The target is the DNA N-6-adenine-methyltransferase from Haemophilus phage HP1.

Target sequence: MMTKSNTKKSDKDLWATPWWVFHYAEQYFNIKFDLDTCAMEHNTKVKNFITPEQNTLTADWQGRYCWMNPPYSNPLPFVLRAISQSVLHNKTVVMLLNVDGSTKWFDMCVRNAKEIVYITNSRIPFINNETGEETDQNNKPQMLVLFEPKAPYGSLKSSYVSLHEMKEKGMLQ

Starting nanobody sequence: EVQLVESGGGLVQPGGSLRLSCAASGFTIDDYVISWVRQAPGKGLEWIGRIFFGVLIEYNPSLKSLVTISRDNSKNTLYLQMNSLRAEDTATYYCAKDGLGFYLRYFSEEDMDYWGQGTTVTVSS

This is the structural model for those sequences.
């Protein structure tokens, strides 16, 4: 009998976002992030971070400008958390997510974000935490999603950046 | 028919605890945004917290330490656990279903399409 579990947490936990993605987001949105909401000590982009054990879905977020690269196996609660932190706690949140237009969490992004930046013409080469090498095994496109407090509903801005341009601009730091 | 029925209210001494229930019928609670709201005598509505699609619970920050929201999907029922009750927690407690859960925002009673009848909690020595 096949088990119902379809999680591959260890594989996803082994991959890190390249620094130039994070730096591009800071430059493009004119933000200095002060909290990484989903990180471990070895892969955090910000000194101040929330671990899986601390659980970003329930912990108090001690930051104003928040970076979130959540687990991709079940993004919905993290998307809802980011929106609620923006609305209820006056925080700016930038998420890095796959593009998957048929999902409920994508619909929630479209309805509640101020801006979505689609990354075009290739896919982010996530970094293997054990080897430090980039991978070309990513089979989905990504987007940056900006939630800002008091953004007017229905005012979504859709923007596009090629992966090459993102890397070029993010590496100038 | 969509219905929400609160129960579990009553008289309790200060420092006591109560668990309120909100039994839902005609819809599945995990498909919607459901809120707990209370109204003290002579006061307006005060939002306590809400559950989004069964996957995220949010609380009014001023009440977060006093309450816990949970659910039992087999009974299609939402719960509100209240501890260390004070006289100021005397109120009628309602559960309400959001009809337009596409945009996440502050609680607005105009967005609720169905309300329960309420259950009254009295905290008195």
């Amino acid at each position: 009998m096949m088990t119902k579990s379809n999680t591959k947490k260890s594989d996803k936990d082994l991959w890190a976002t390249p620094w130039w993605v994070f730096h591009y987001a800071e430059q493009y949105f004119n933000i200095k992030f002060d909290l990484d909401t989903c990180a471990m000590e070895h892969n955090t982009k910000v000194k101040n971070f929330i671990t899986p054990e601390q659980n970003t879905l329930t912990a108090d977020w001690q930051g104003r400008y928040c970076w979130m690269n959540p687990p991709y196996s079940n993004p919905l609660p993290f998307v809802l958390r980011a929106i609620s932190q923006s609305v209820l706690h006056n925080k700016t949140v930038v998420m890095l997510l796959n593009v998957d237009g048929s999902t409920k969490w994508f619909d929630m992004c479209v309805r509640n974000a101020k801006e979505i930046v689609y990354i075009t013409n290739s896919r982010i080469p996530f970094i293997n935490n054990e080897t430090g090498e980039e991978t070309d095994q990513n089979n989905k496109p990504q987007m940056l999603v900006l939630f800002e407090p008091k953004a007017p509903y229905g005012s979504l801005k859709s923007s596009y950046v090629s992966l090459h341009e993102m890397k070029e601009k993010g590496m100038l730091q | 028919e969509v219905q929400l029925v609160e129960s579990g209210g009553g008289l309790v001494q200060p420092g006591g605890s109560l668990r309120l229930s909100c039994a839902a019928s005609g819809f599945t609670i995990d498909d919607y945004v459901i809120s707990w709201v209370r109204q003290a005598p002579g006061k307006g509505l005060e939002w306590i917290g809400r559950i989004f699609f069964g996957v995220l619970i949010e609380y009014n920050p001023s009440l977060k330490s006093l309450v816990t929201i949970s659910r039992d999907n087999s009974k299609n029922t939402l719960y509100l656990q209240m501890n260390s009750l004070r006289a100021e927690d005397t109120a009628t407690y309602y559960c309400a279903k959001d009809g337009l859960g596409f945009y996440l925002r502050y609680f607005s009673e105009e967005d609720m399409d169905y309300w329960g009848q309420g259950t009254t909690v009295t905290v008195s020595s």

Every structure and outcome here is a computational prediction, and none has been tested in the lab.

The first candidate carries Tyr103Asn in the binder's CDR3 loop (residues are numbered sequentially along each chain, not by an antibody scheme). It is predicted to bind more tightly and becomes the working design. The tyrosine rests against the target's Arg111 and Tyr153, while the smaller asparagine keeps only Tyr153. Nearby, binder Arg105 gains a contact with target Val87 and a hydrogen bond to the backbone of target Asn112. Binder Pro61 also reaches target His89, though binder Tyr106 leaves target Leu88. Removing the ring may let the rest of the loop settle more favorably.

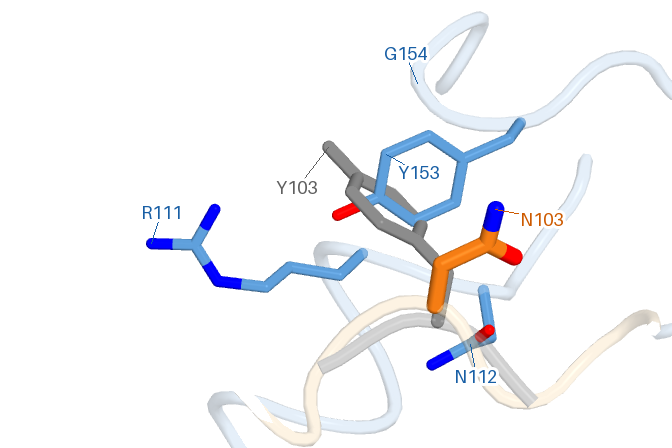
Tyr103Asn beside target Arg111, Asn112 and Tyr153, with the old side chain in gray, the new one in orange and target residues in blue. Throughout, dashed lines are the polar contacts of just the one model drawn; a bond that most other predictions lack is treated as absent in the text.

One position along CDR3, Leu104Ser is predicted to diminish binding greatly, so the leucine stays. It nestles against the target's helical residues Ile83, Met108 and Asn112, and its backbone forms a hydrogen bond with Asn112. With serine, the binder cannot be placed reliably on the target. Serine could in principle make the same backbone bond, so the likely loss is the greasy side chain that suits isoleucine and methionine.

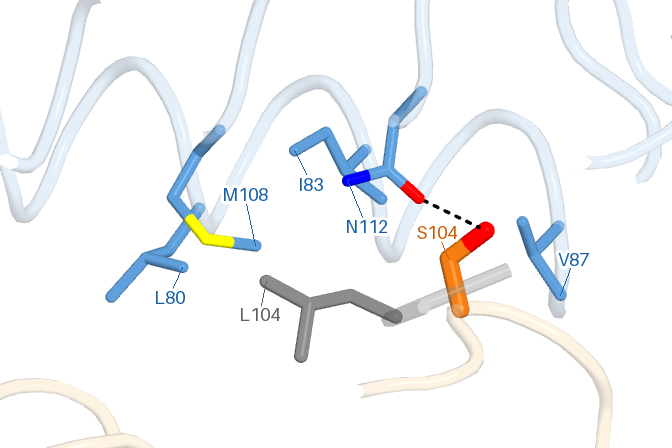
Leu104Ser among target Leu80, Ile83, Val87, Met108 and Asn112.

With Phe102Leu, also in CDR3, predicted affinity rises slightly, and the replacement joins Asn103 in the working design. Both side chains lie against target Arg111, and both versions make a backbone hydrogen bond to target Asn112. An aromatic ring appears unnecessary here, but the unchanged contacts do not explain the small gain.

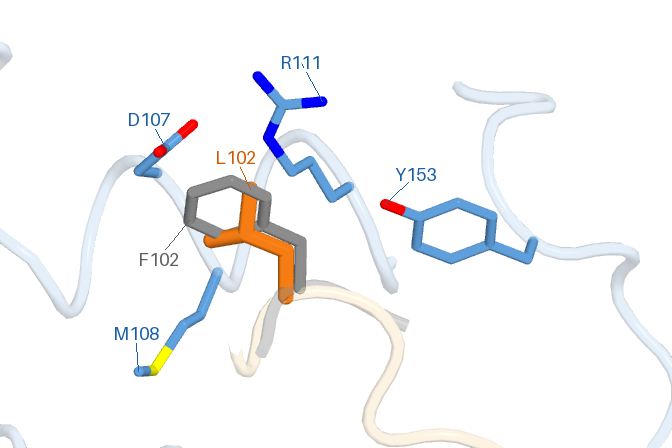
Phe102Leu with target Asp107, Met108, Arg111 and Tyr153.

The next candidate changes the same position with Leu102Trp. Predicted affinity falls sharply, and the working design keeps leucine. Where Leu102 has a defined seat against target Arg111 and a backbone bond to Asn112, the tryptophan version yields no trustworthy arrangement of the complex. Since both phenylalanine and leucine fit, the larger double ring may exceed the available room.

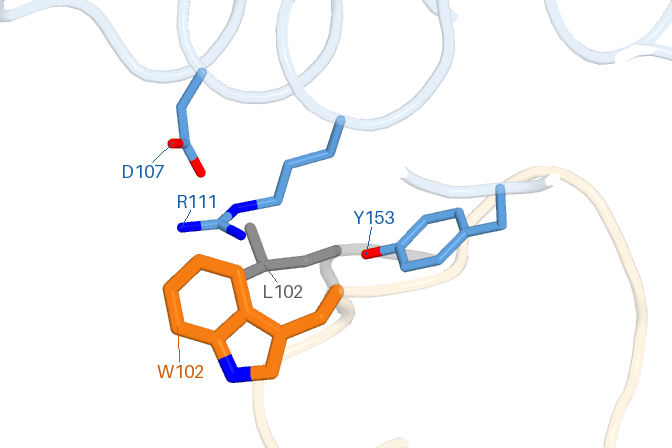
Leu102Trp near target Asp107, Arg111 and Tyr153.

Asn103Phe puts an aromatic ring on the neighboring CDR3 residue. It is far inferior by the score and is dropped. Phenylalanine keeps the contact with target Tyr153 and reaches Arg111, much as the original tyrosine does. Elsewhere, binder Glu58 gains a hydrogen bond to target Ser84 but loses its salt bridge to Arg81, and binder Trp47 parts from target Leu88. A ring here seems to shift the wider interface at a cost that the extra local contact does not repay.

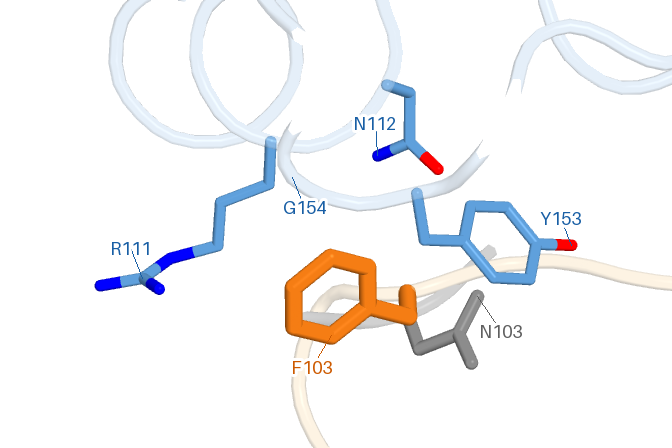
Asn103Phe alongside target Arg111, Asn112, Tyr153 and Gly154.

A candidate with Arg105Gln in CDR3 is predicted to bind much more weakly, leaving the working design as it is. The arginine touches target Val87, Asn112, Ala151 and Tyr153, and it forms hydrogen bonds to the target backbone at Asn112, Glu148, Pro149 and Ala151. Its long chain ends in a flat, positively charged group that can donate to several carbonyl oxygens at once. Glutamine is shorter and neutral, with fewer donors, which may be why no dependable binding mode emerges.

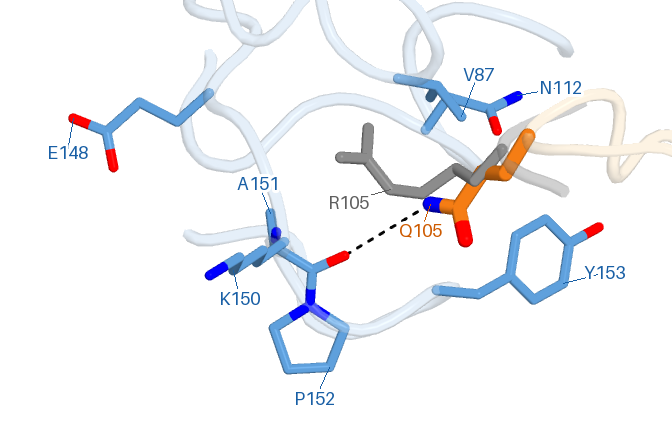
Arg105Gln with target Val87, Asn112, Glu148, Ala151 and Tyr153.

Over in CDR2, Leu56Phe gives a lower predicted affinity and is not kept. Leucine sits against Leu80 and Arg81 on a target helix. Phenylalanine retains Leu80 but trades Arg81 for Ser84 and Leu88, further along that helix. Binder Leu102 picks up target Asp107 and Met108, while binder Trp47, Phe52 and Val55 lose their respective contacts with target Leu88, Leu80 and Pro77. The bulkier side chain appears to nudge the binder into a less favorable position.

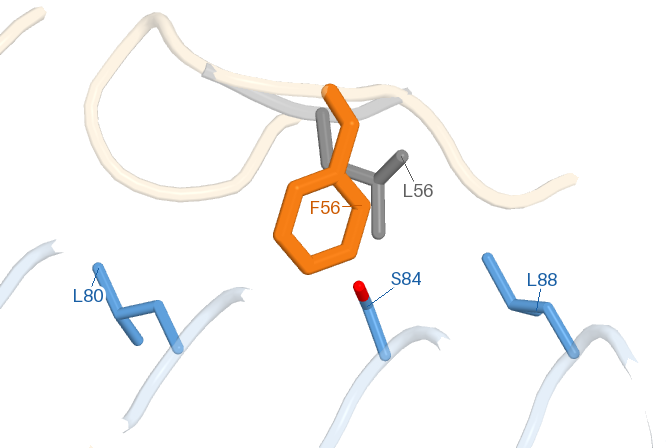
Leu56Phe near target Leu80, Ser84 and Leu88, with the old binder laid onto the new pose.

Back in CDR3, Arg105Ser is predicted to diminish binding severely, and arginine remains. The modelled complex is too uncertain for its new contacts to mean much. Serine can form hydrogen bonds, but it is probably far too short to link the target backbone at Asn112 with the loop from Glu148 to Ala151 as arginine does.

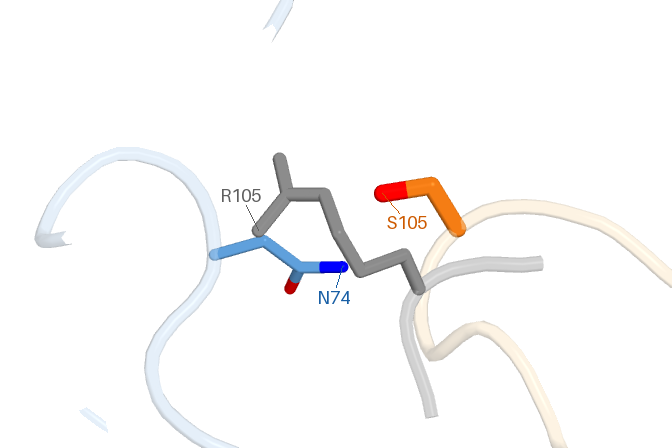
Arg105Ser with target Asn74, the old binder superimposed on the new pose.

Asn103Ile brings a branched, nonpolar side chain to CDR3. This candidate is predicted to bind more weakly and is set aside. Like the aromatic residues at this position, isoleucine touches target Arg111 as well as Tyr153. Binder Glu58 and Leu102 gain contacts, but the framework loses some: Trp47 leaves target Leu88, and Pro61 leaves both Leu88 and His89. The difficulty at position 103 therefore seems to extend beyond rings to other hydrophobic side chains.

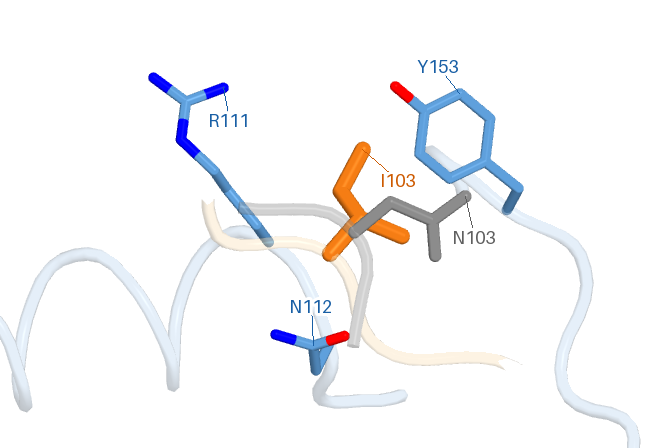
Asn103Ile next to target Arg111, Asn112 and Tyr153.

Val55Ile adds a single carbon to a CDR2 side chain. Predicted affinity is essentially unchanged, so the working design retains valine. Valine meets target Leu76 and Pro77, whereas isoleucine meets only Pro77. The salt bridge between binder Lys64 and target Asp60 is among the other losses, while binder Glu58 gains target Leu88 and binder Leu102 gains target Asp107. These changes may offset one another, or each may matter little.

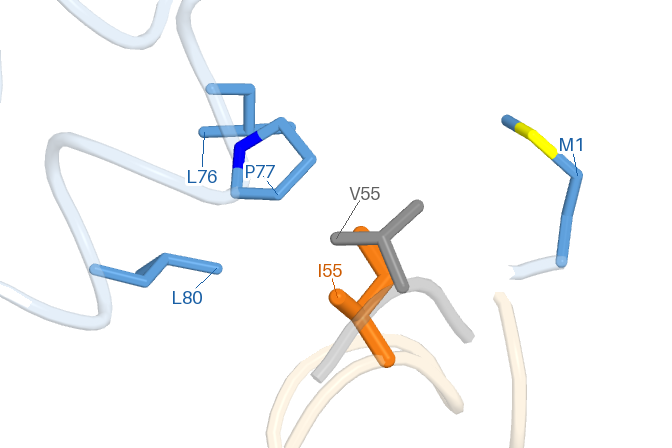
Val55Ile with target Leu76, Pro77 and Leu80.

Asn103Glu introduces a negative charge into CDR3. Predicted affinity is much lower, and asparagine stays. Glutamate touches target Tyr153 just as asparagine does, so contact with Arg111 cannot be the whole reason that other residues fare worse here. Some new contacts form elsewhere, but binder Trp47, Phe52 and Phe53 separate from target Leu88, Leu80 and Lys104, respectively. Taken together, the variants suggest that position 103 prefers a compact, neutral, polar side chain, although its direct contacts do not show why.

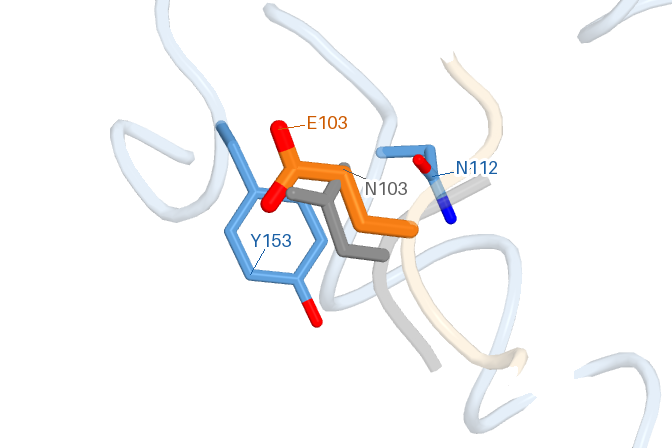
Asn103Glu beside target Asn112 and Tyr153.

The CDR3 replacement Arg105Asn is far inferior by the score and is discarded. Once again, the prediction cannot settle on how the binder sits. Asparagine offers an amide like glutamine's with even less reach toward the target backbone that arginine engages. With glutamine, serine and asparagine all faring so poorly, polarity alone looks insufficient, and arginine's length, charge and array of donors probably work together.

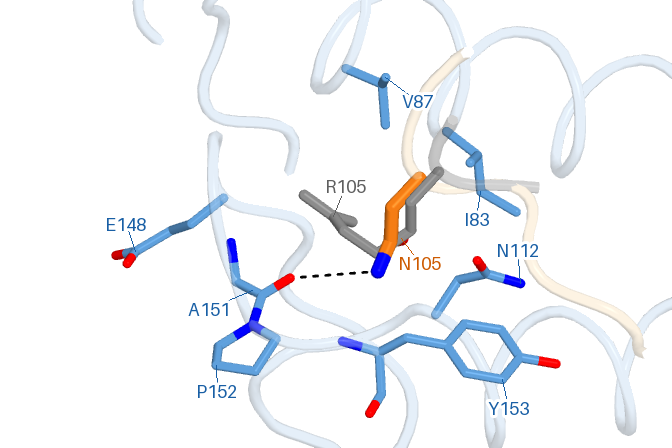
Arg105Asn amid target Val87, Asn112, Glu148, Ala151 and Tyr153.

In CDR2, Phe52Gln is predicted to boost binding greatly, and it enters the working design. Phenylalanine leans on target Leu80, while glutamine only grazes Leu80 and Ser84. Binder Arg50 gains a hydrogen bond to target Ser84, and binder Leu104 loses its packing against target Asn112 but keeps the backbone bond. Glutamine's own contacts hardly account for so large a gain. One possibility is that a flexible, polar side chain in place of the ring gives Arg50 better access to the serine hydroxyl.

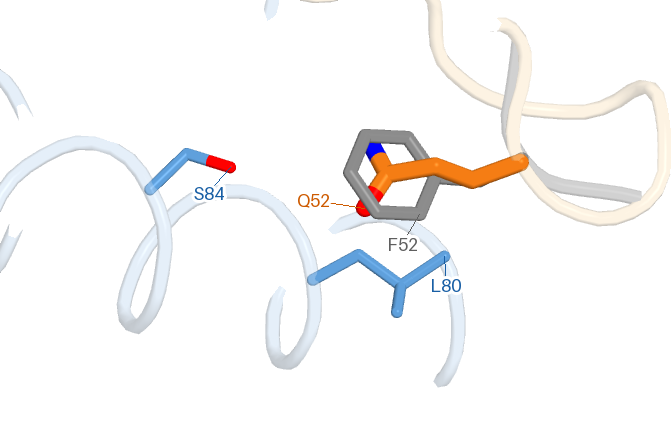
Phe52Gln near target Leu80 and Ser84.

With Glu58Leu, also in CDR2, predicted affinity holds about level, and the working design keeps glutamate. Glutamate forms a salt bridge with target Arg81 and touches Ser84. Leucine gives up the bridge but lies against both Ser84 and Leu88. Among other shifts, binder Arg50 loses its hydrogen bond to target Ser84, and binder Trp47 loses target Leu88. New hydrophobic contact may compensate for the lost polar interactions, and the result cautions against crediting the Arg50 bond alone for the benefit of Gln52.

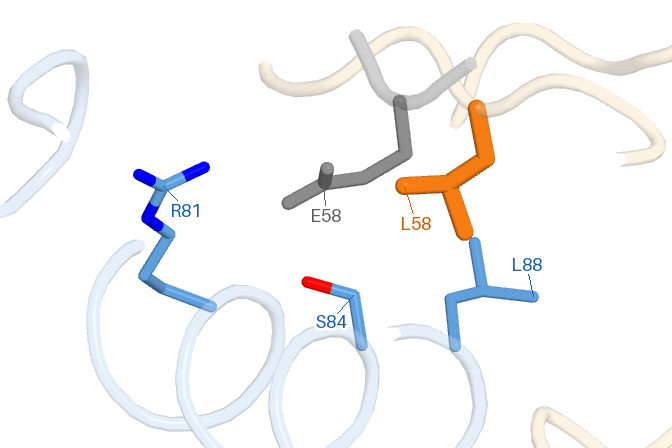
Glu58Leu with target Arg81, Ser84 and Leu88.

The best design overall combines Phe52Gln, Phe102Leu and Tyr103Asn. It is predicted to bind much more tightly than the starting nanobody, and its interface is modelled with confidence.

Final nanobody sequence: EVQLVESGGGLVQPGGSLRLSCAASGFTIDDYVISWVRQAPGKGLEWIGRIQFGVLIEYNPSLKSLVTISRDNSKNTLYLQMNSLRAEDTATYYCAKDGLGLNLRYFSEEDMDYWGQGTTVTVSS

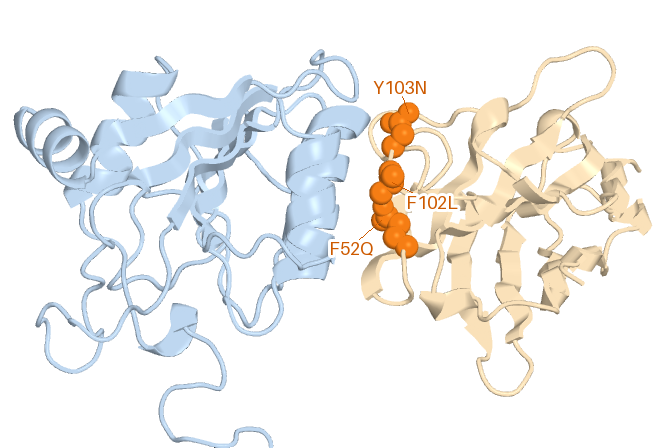
The whole final complex, with the target in pale blue, the binder in pale orange and the side chains that differ from the start as orange spheres.

Against this target, the predictions favor a binder anchored by Leu104 and Arg105 in CDR3. Position 104 calls for a hydrophobic side chain against target Ile83 and Met108. Position 105 calls for arginine, which reaches the target backbone at Asn112, Glu148, Pro149 and Ala151. Beside these anchors, modest size is favored: leucine at 102 against target Arg111, and asparagine at 103 against target Tyr153.

Along the target helix that runs from Leu76 to His89, the predictions favor a mixed CDR2 surface. Binder Phe53, Val55 and Leu56 supply nonpolar contact, while position 52 does much better with glutamine than with phenylalanine. There is some freedom at 55, which accepts valine or isoleucine, and at 58, which accepts glutamate or leucine. The choices to avoid, for their cost in predicted affinity, are serine at 104, shorter neutral polar residues at 105, tryptophan at 102, phenylalanine at 56, and aromatic, branched hydrophobic or acidic side chains at 103.